The target is a cytidine deaminase from Sphingomonadaceae, possibly a single domain of it: MTMKDASVAALVEAARGAMAHAHAPYSGFAVGAAVRLTDGEIVAGTNFENASYGLSLCAETVALATVNSRGRLADVEAIAVVGGADGVTPCGRCRQVMVEAEQIAGRPIAVYCASASGDAVTEHRVSALLPYAFGPMDLGVTRKKRS

The starting binder is an antibody Fv: VH: QVQLQESGAELVRPGASVKLSCKASGYTITKYRMNWVKQRPGQGLEWIGNINPLLGKANYNQKFKDKATLTVDKSSNTAYIQLSSPTSEDSAVYYCTREDADDEYWGQGTTLTVSA VL: DIQLTQSPALMSASPGEKVTMTCSASSSIYSVYWYQQKPRSSPKPWIYLTSYLASGVPARFSGSGSGTSYSLTISSMEAEDAATYYCQQRYASLITFGGGTKLELK

Antibody residues carry H: or L: for the heavy or light chain, target residues have no prefix, and numbering runs sequentially along each chain. All structures and binding effects here are computed, and none has been measured at the bench.

The heavy chain sits over the helix end at Q103 to A105 and the following loop, G106 to P108, reaching across to P136 and M137. The light chain covers the T38–D39 turn and its flanking strands, the helical residues R72 and D75, and the N-terminal helix.

The first candidate is H:A101F, in CDR-H3, where the alanine just grazes E77 and R107. Computed binding goes down sharply. No reliable pose emerges, so the new contacts are unknown, but a phenyl ring probably needs more room than these charged neighbours leave.

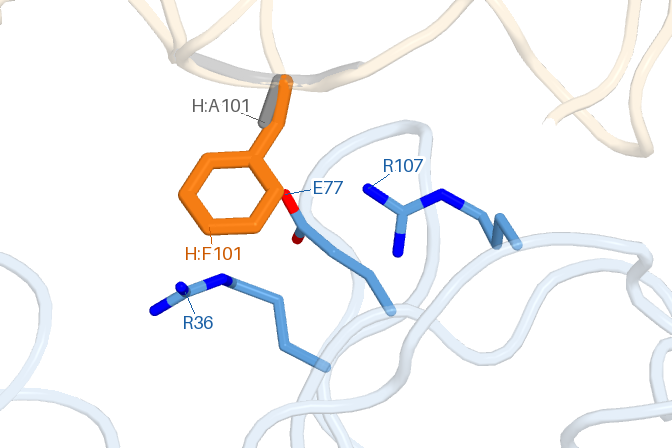
H:A101F overlaid on the baseline pose near R36, E77 and R107, with the old side chain gray, the new one orange and target residues blue. These views use one predicted model apiece and draw its polar contacts as dashes; the text follows the consensus of the predictions, so the two can differ.

H:N52L/L:Y33D changes two residues that hydrogen-bond to target backbone, the CDR-H2 asparagine at Q103 and I104 and the CDR-L1 tyrosine at T38. The pair scores far below the baseline, and its placement is uncertain. Leucine has no polar side-chain group and aspartate lacks tyrosine's reach, so either could be responsible.

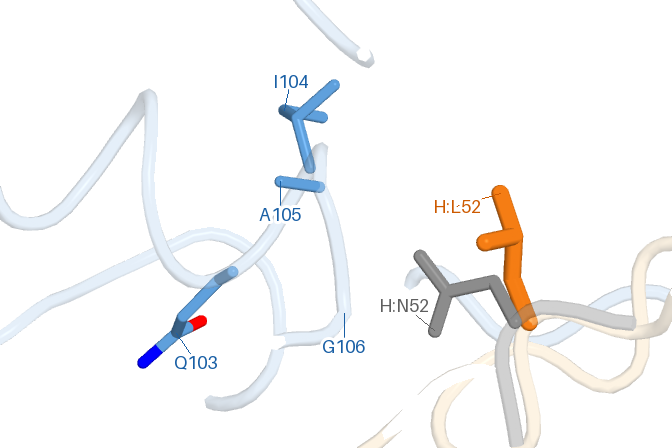
H:N52L on the baseline pose, beside Q103 to G106.

L:Y30F/L:Y91F removes the hydroxyls from a CDR-L1 tyrosine lying against D39, G40 and E41 and a CDR-L3 tyrosine lying against R72. The predicted effect is strongly negative, with no dependable pose. Neither hydroxyl has a modelled hydrogen bond to the target, so the contacts do not explain this. Perhaps a wholly nonpolar ring suits one or both charged patches poorly.

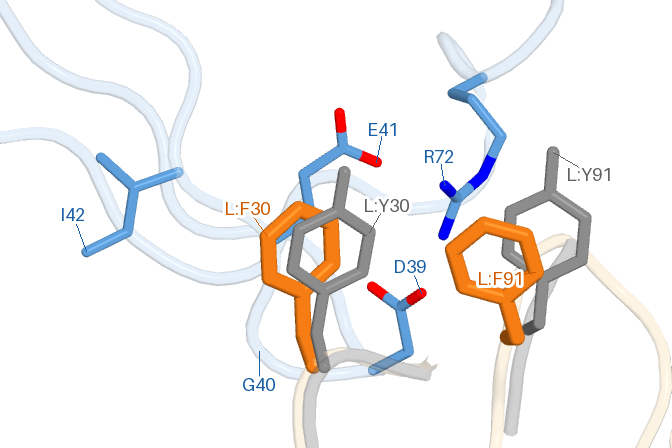
L:Y30F/L:Y91F on the baseline pose, with D39, G40, E41 and R72.

H:L54K puts a charge on the CDR-H2 position that rests against Q103 and M137. It is a much poorer predicted binder. The complex cannot be modelled with confidence, but lysine is plausibly a poor replacement for leucine's hydrophobic surface beside methionine.

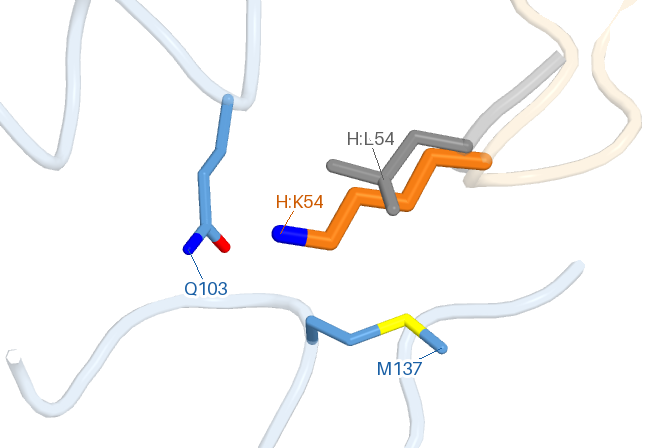
H:L54K on the baseline pose, next to Q103 and M137.

In H:L55H/L:R90H, histidines replace the neighbouring leucine, which touches Q103, I104 and P136, and a CDR-L3 arginine that touches D39. Computed binding drops steeply and no clear pose remains. The cost could come from poorer hydrophobic packing, from losing positive charge near D39, or both.

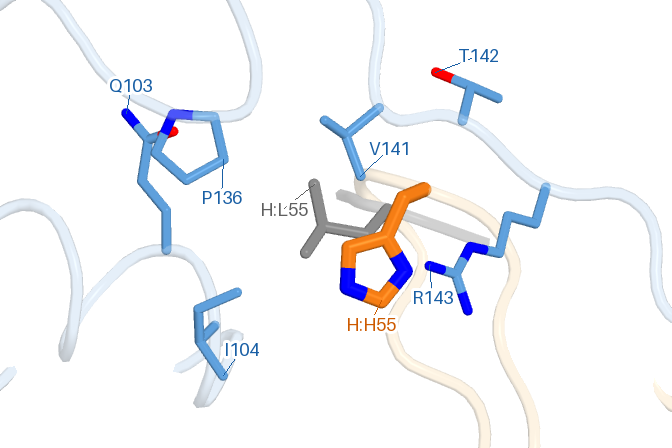
H:L55H on the baseline pose, among Q103, I104 and P136.

H:A101Y returns to the alanine at the edge of E77 and R107, this time with a ring that can hydrogen-bond. It scores well below the baseline, again without a trustworthy pose. Tyrosine and phenylalanine fare alike, which points to bulk as the problem.

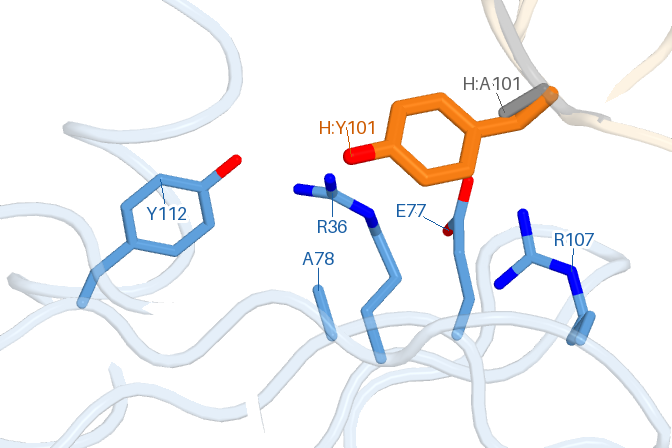
H:A101Y on the baseline pose, near R36, E77 and R107.

L:S93Y replaces the CDR-L3 serine that hydrogen-bonds to D75. The predicted effect is large and negative. The new contacts are unresolved, though tyrosine holds its hydroxyl much farther out and would probably overshoot the aspartate or crowd its helix.

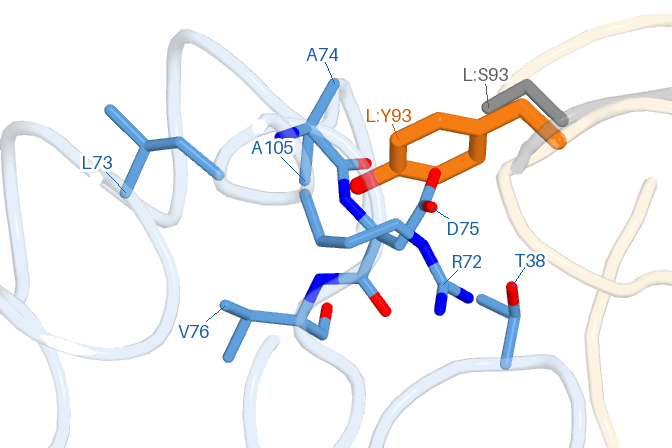
L:S93Y on the baseline pose, beside R72, A74 and D75.

H:N52T/H:L54V alters both the asparagine bonded to the backbone of Q103 and I104 and the leucine against Q103 and M137. This is a far poorer predicted binder, with no settled pose. Both replacements are shorter and beta-branched and may fall short of their partners, but their effects cannot be separated.

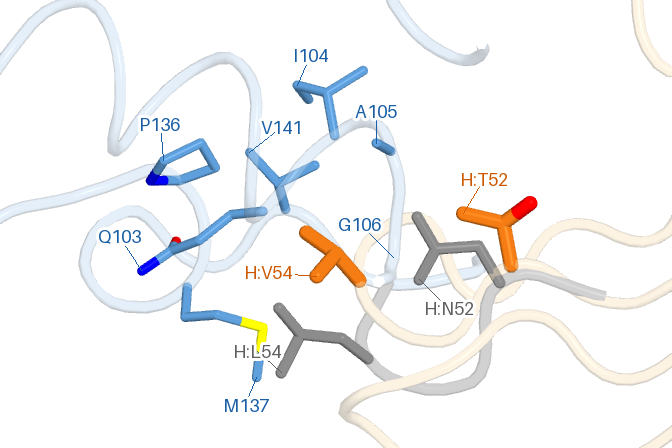
H:N52T/H:L54V with Q103, I104, G106 and M137.

L:S31G removes a CDR-L1 side chain. The serine hydrogen-bonds to the backbone of D39 through both its hydroxyl and its own backbone. Computed binding goes up markedly, and this becomes the baseline. Glycine keeps the backbone-to-backbone bond, while L:R90 now rests on T38 and bonds to it through its own main chain. Glycine's small size or flexibility may let the light chain settle better around the turn, outweighing the lost hydroxyl.

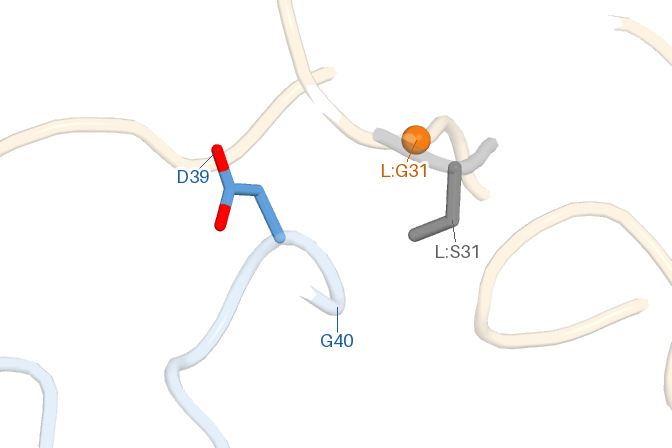
L:S31G beside D39 and G40.

On that background, L:R90I replaces the arginine, which touches T38 and makes main-chain hydrogen bonds to T38 and R72. The candidate scores far below the baseline and cannot be placed reliably. Isoleucine has the same backbone groups, so the arginine side chain presumably matters, through its charge, its packing or its influence on loop shape.

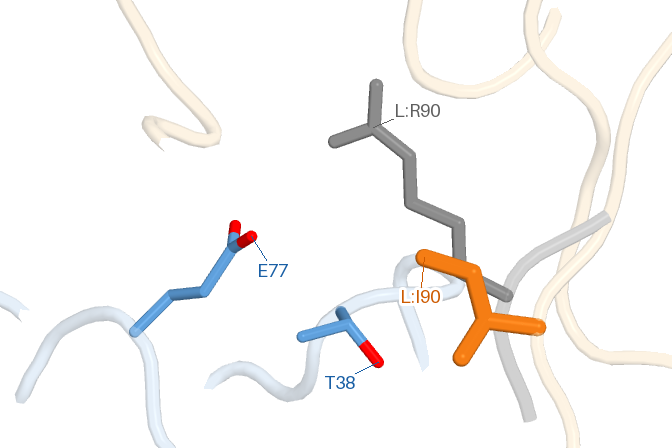
L:R90I on the baseline pose, with T38 and E77.

H:A101P puts proline in place of the CDR-H3 alanine, which now only brushes E77. The predicted effect is essentially neutral, and alanine stays. Proline makes fuller contact with E77, and L:L49 picks up D39, without evident benefit. The position seems to tolerate a compact residue where it rejects aromatic ones.

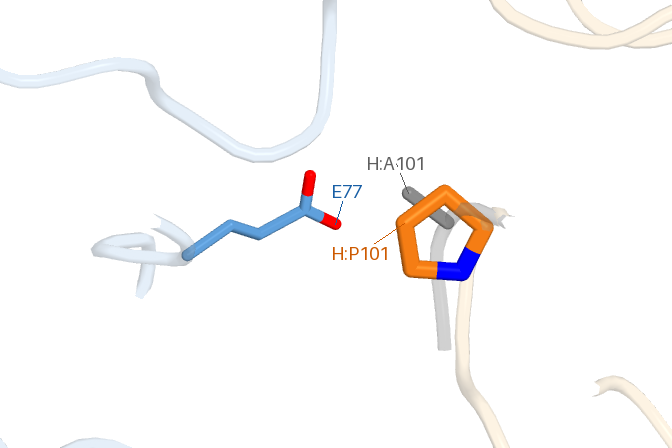
H:A101P next to E77.

L:Y91H exchanges the CDR-L3 tyrosine against R72 for a smaller, polar ring. It is a better predicted binder and is carried forward with L:S31G. Histidine still lies against R72, while the bonds from L:R90 to T38 and from L:S93 to D75 drop out, so the contacts do not readily account for the gain. A compact ring that keeps some polarity may simply fit better beside arginine.

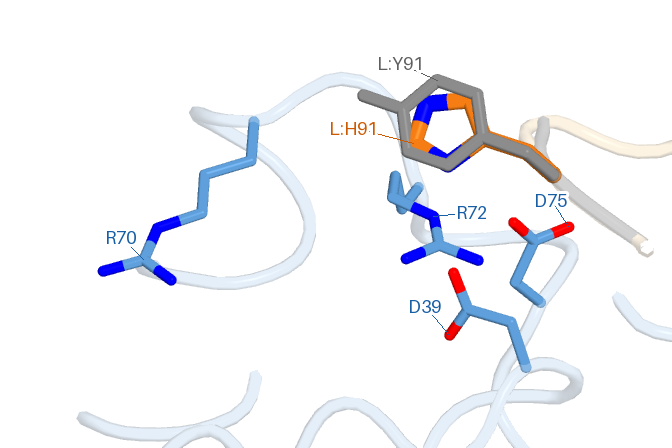
L:Y91H with D39, R72 and D75.

H:E99W replaces the CDR-H3 glutamate that forms a salt bridge with R107 in the current baseline. Computed binding goes down a long way. Tryptophan only skims E77, and H:D102 ends up near the like-charged E123. The L:R90 and L:S93 bonds return, but apparently cannot offset the lost ion pair and added repulsion.

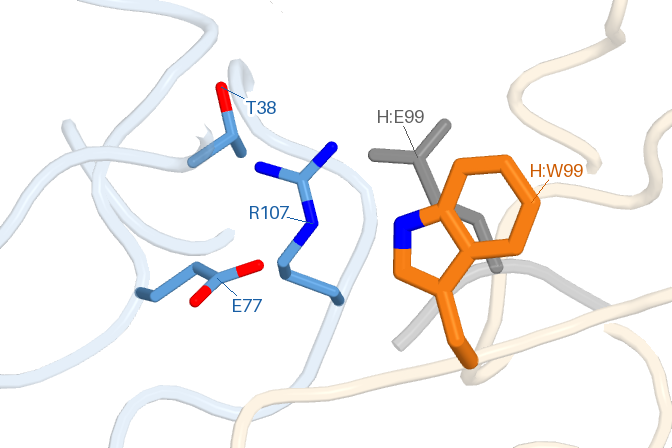
H:E99W near T38, E77 and R107.

L:Y30S/L:I95Y shrinks the CDR-L1 tyrosine lying on D39 and E41 and enlarges a CDR-L3 isoleucine that has no consistent target contact. The predicted effect is positive, and both substitutions are kept. Serine still touches D39 and E41, the new tyrosine lightly meets T38 and R107, and L:R90 regains its main-chain bond to T38. A small polar residue may suit the acidic patch, but neither substitution can be credited alone.

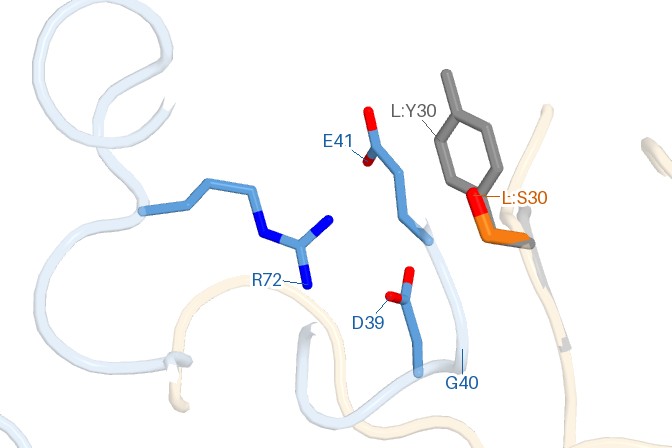
L:Y30S beside D39, G40, E41 and R72.

The best design overall carries L:Y30S/L:S31G/L:Y91H/L:I95Y and is a far better predicted binder than the start: VH: QVQLQESGAELVRPGASVKLSCKASGYTITKYRMNWVKQRPGQGLEWIGNINPLLGKANYNQKFKDKATLTVDKSSNTAYIQLSSPTSEDSAVYYCTREDADDEYWGQGTTLTVSA VL: DIQLTQSPALMSASPGEKVTMTCSASSSISGVYWYQQKPRSSPKPWIYLTSYLASGVPARFSGSGSGTSYSLTISSMEAEDAATYYCQQRHASLYTFGGGTKLELK

Its interface is modelled with confidence. In this final model L:H91 hydrogen-bonds to R72, and D75 is held by both L:S93 and the backbone of L:A92.

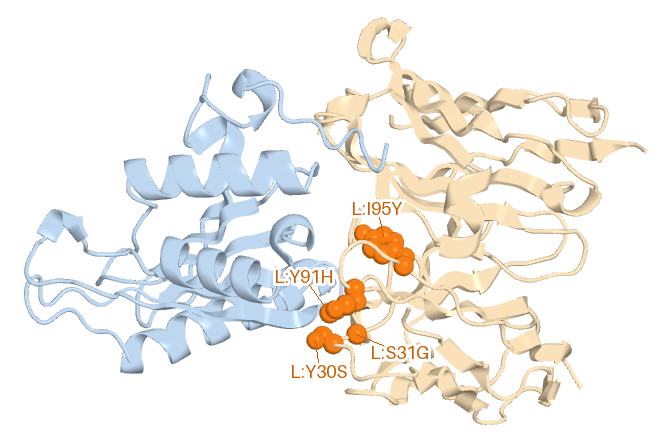
The whole final complex, with the target pale blue, the binder pale orange and the side chains that differ from the start as orange spheres.

For this target, the predictions favor a binder that grips exposed backbone in two places. Around Q103 to R107, that means hydrogen bonds from H:N52 and H:R33, with leucines at H:54 and H:55 covering the I104, P136 and M137 patch and an acidic H:E99 facing R107. H:L54 and H:E99 have support from single substitutions, whereas H:N52 and H:L55 change only in pairs and H:R33 is untested.

At the T38–D39 turn, the predictions most clearly favor glycine at L:31 and arginine at L:90, with L:Y33 supplying a further bond to target backbone. Nearby they prefer histidine at L:91 against R72, a small hydrogen-bond donor at L:93 for D75, and serine at L:30 together with tyrosine at L:95. They argue against aromatic bulk at H:99, H:101 or L:93, lysine at H:54, isoleucine at L:90, and phenylalanines at L:30 and L:91 together.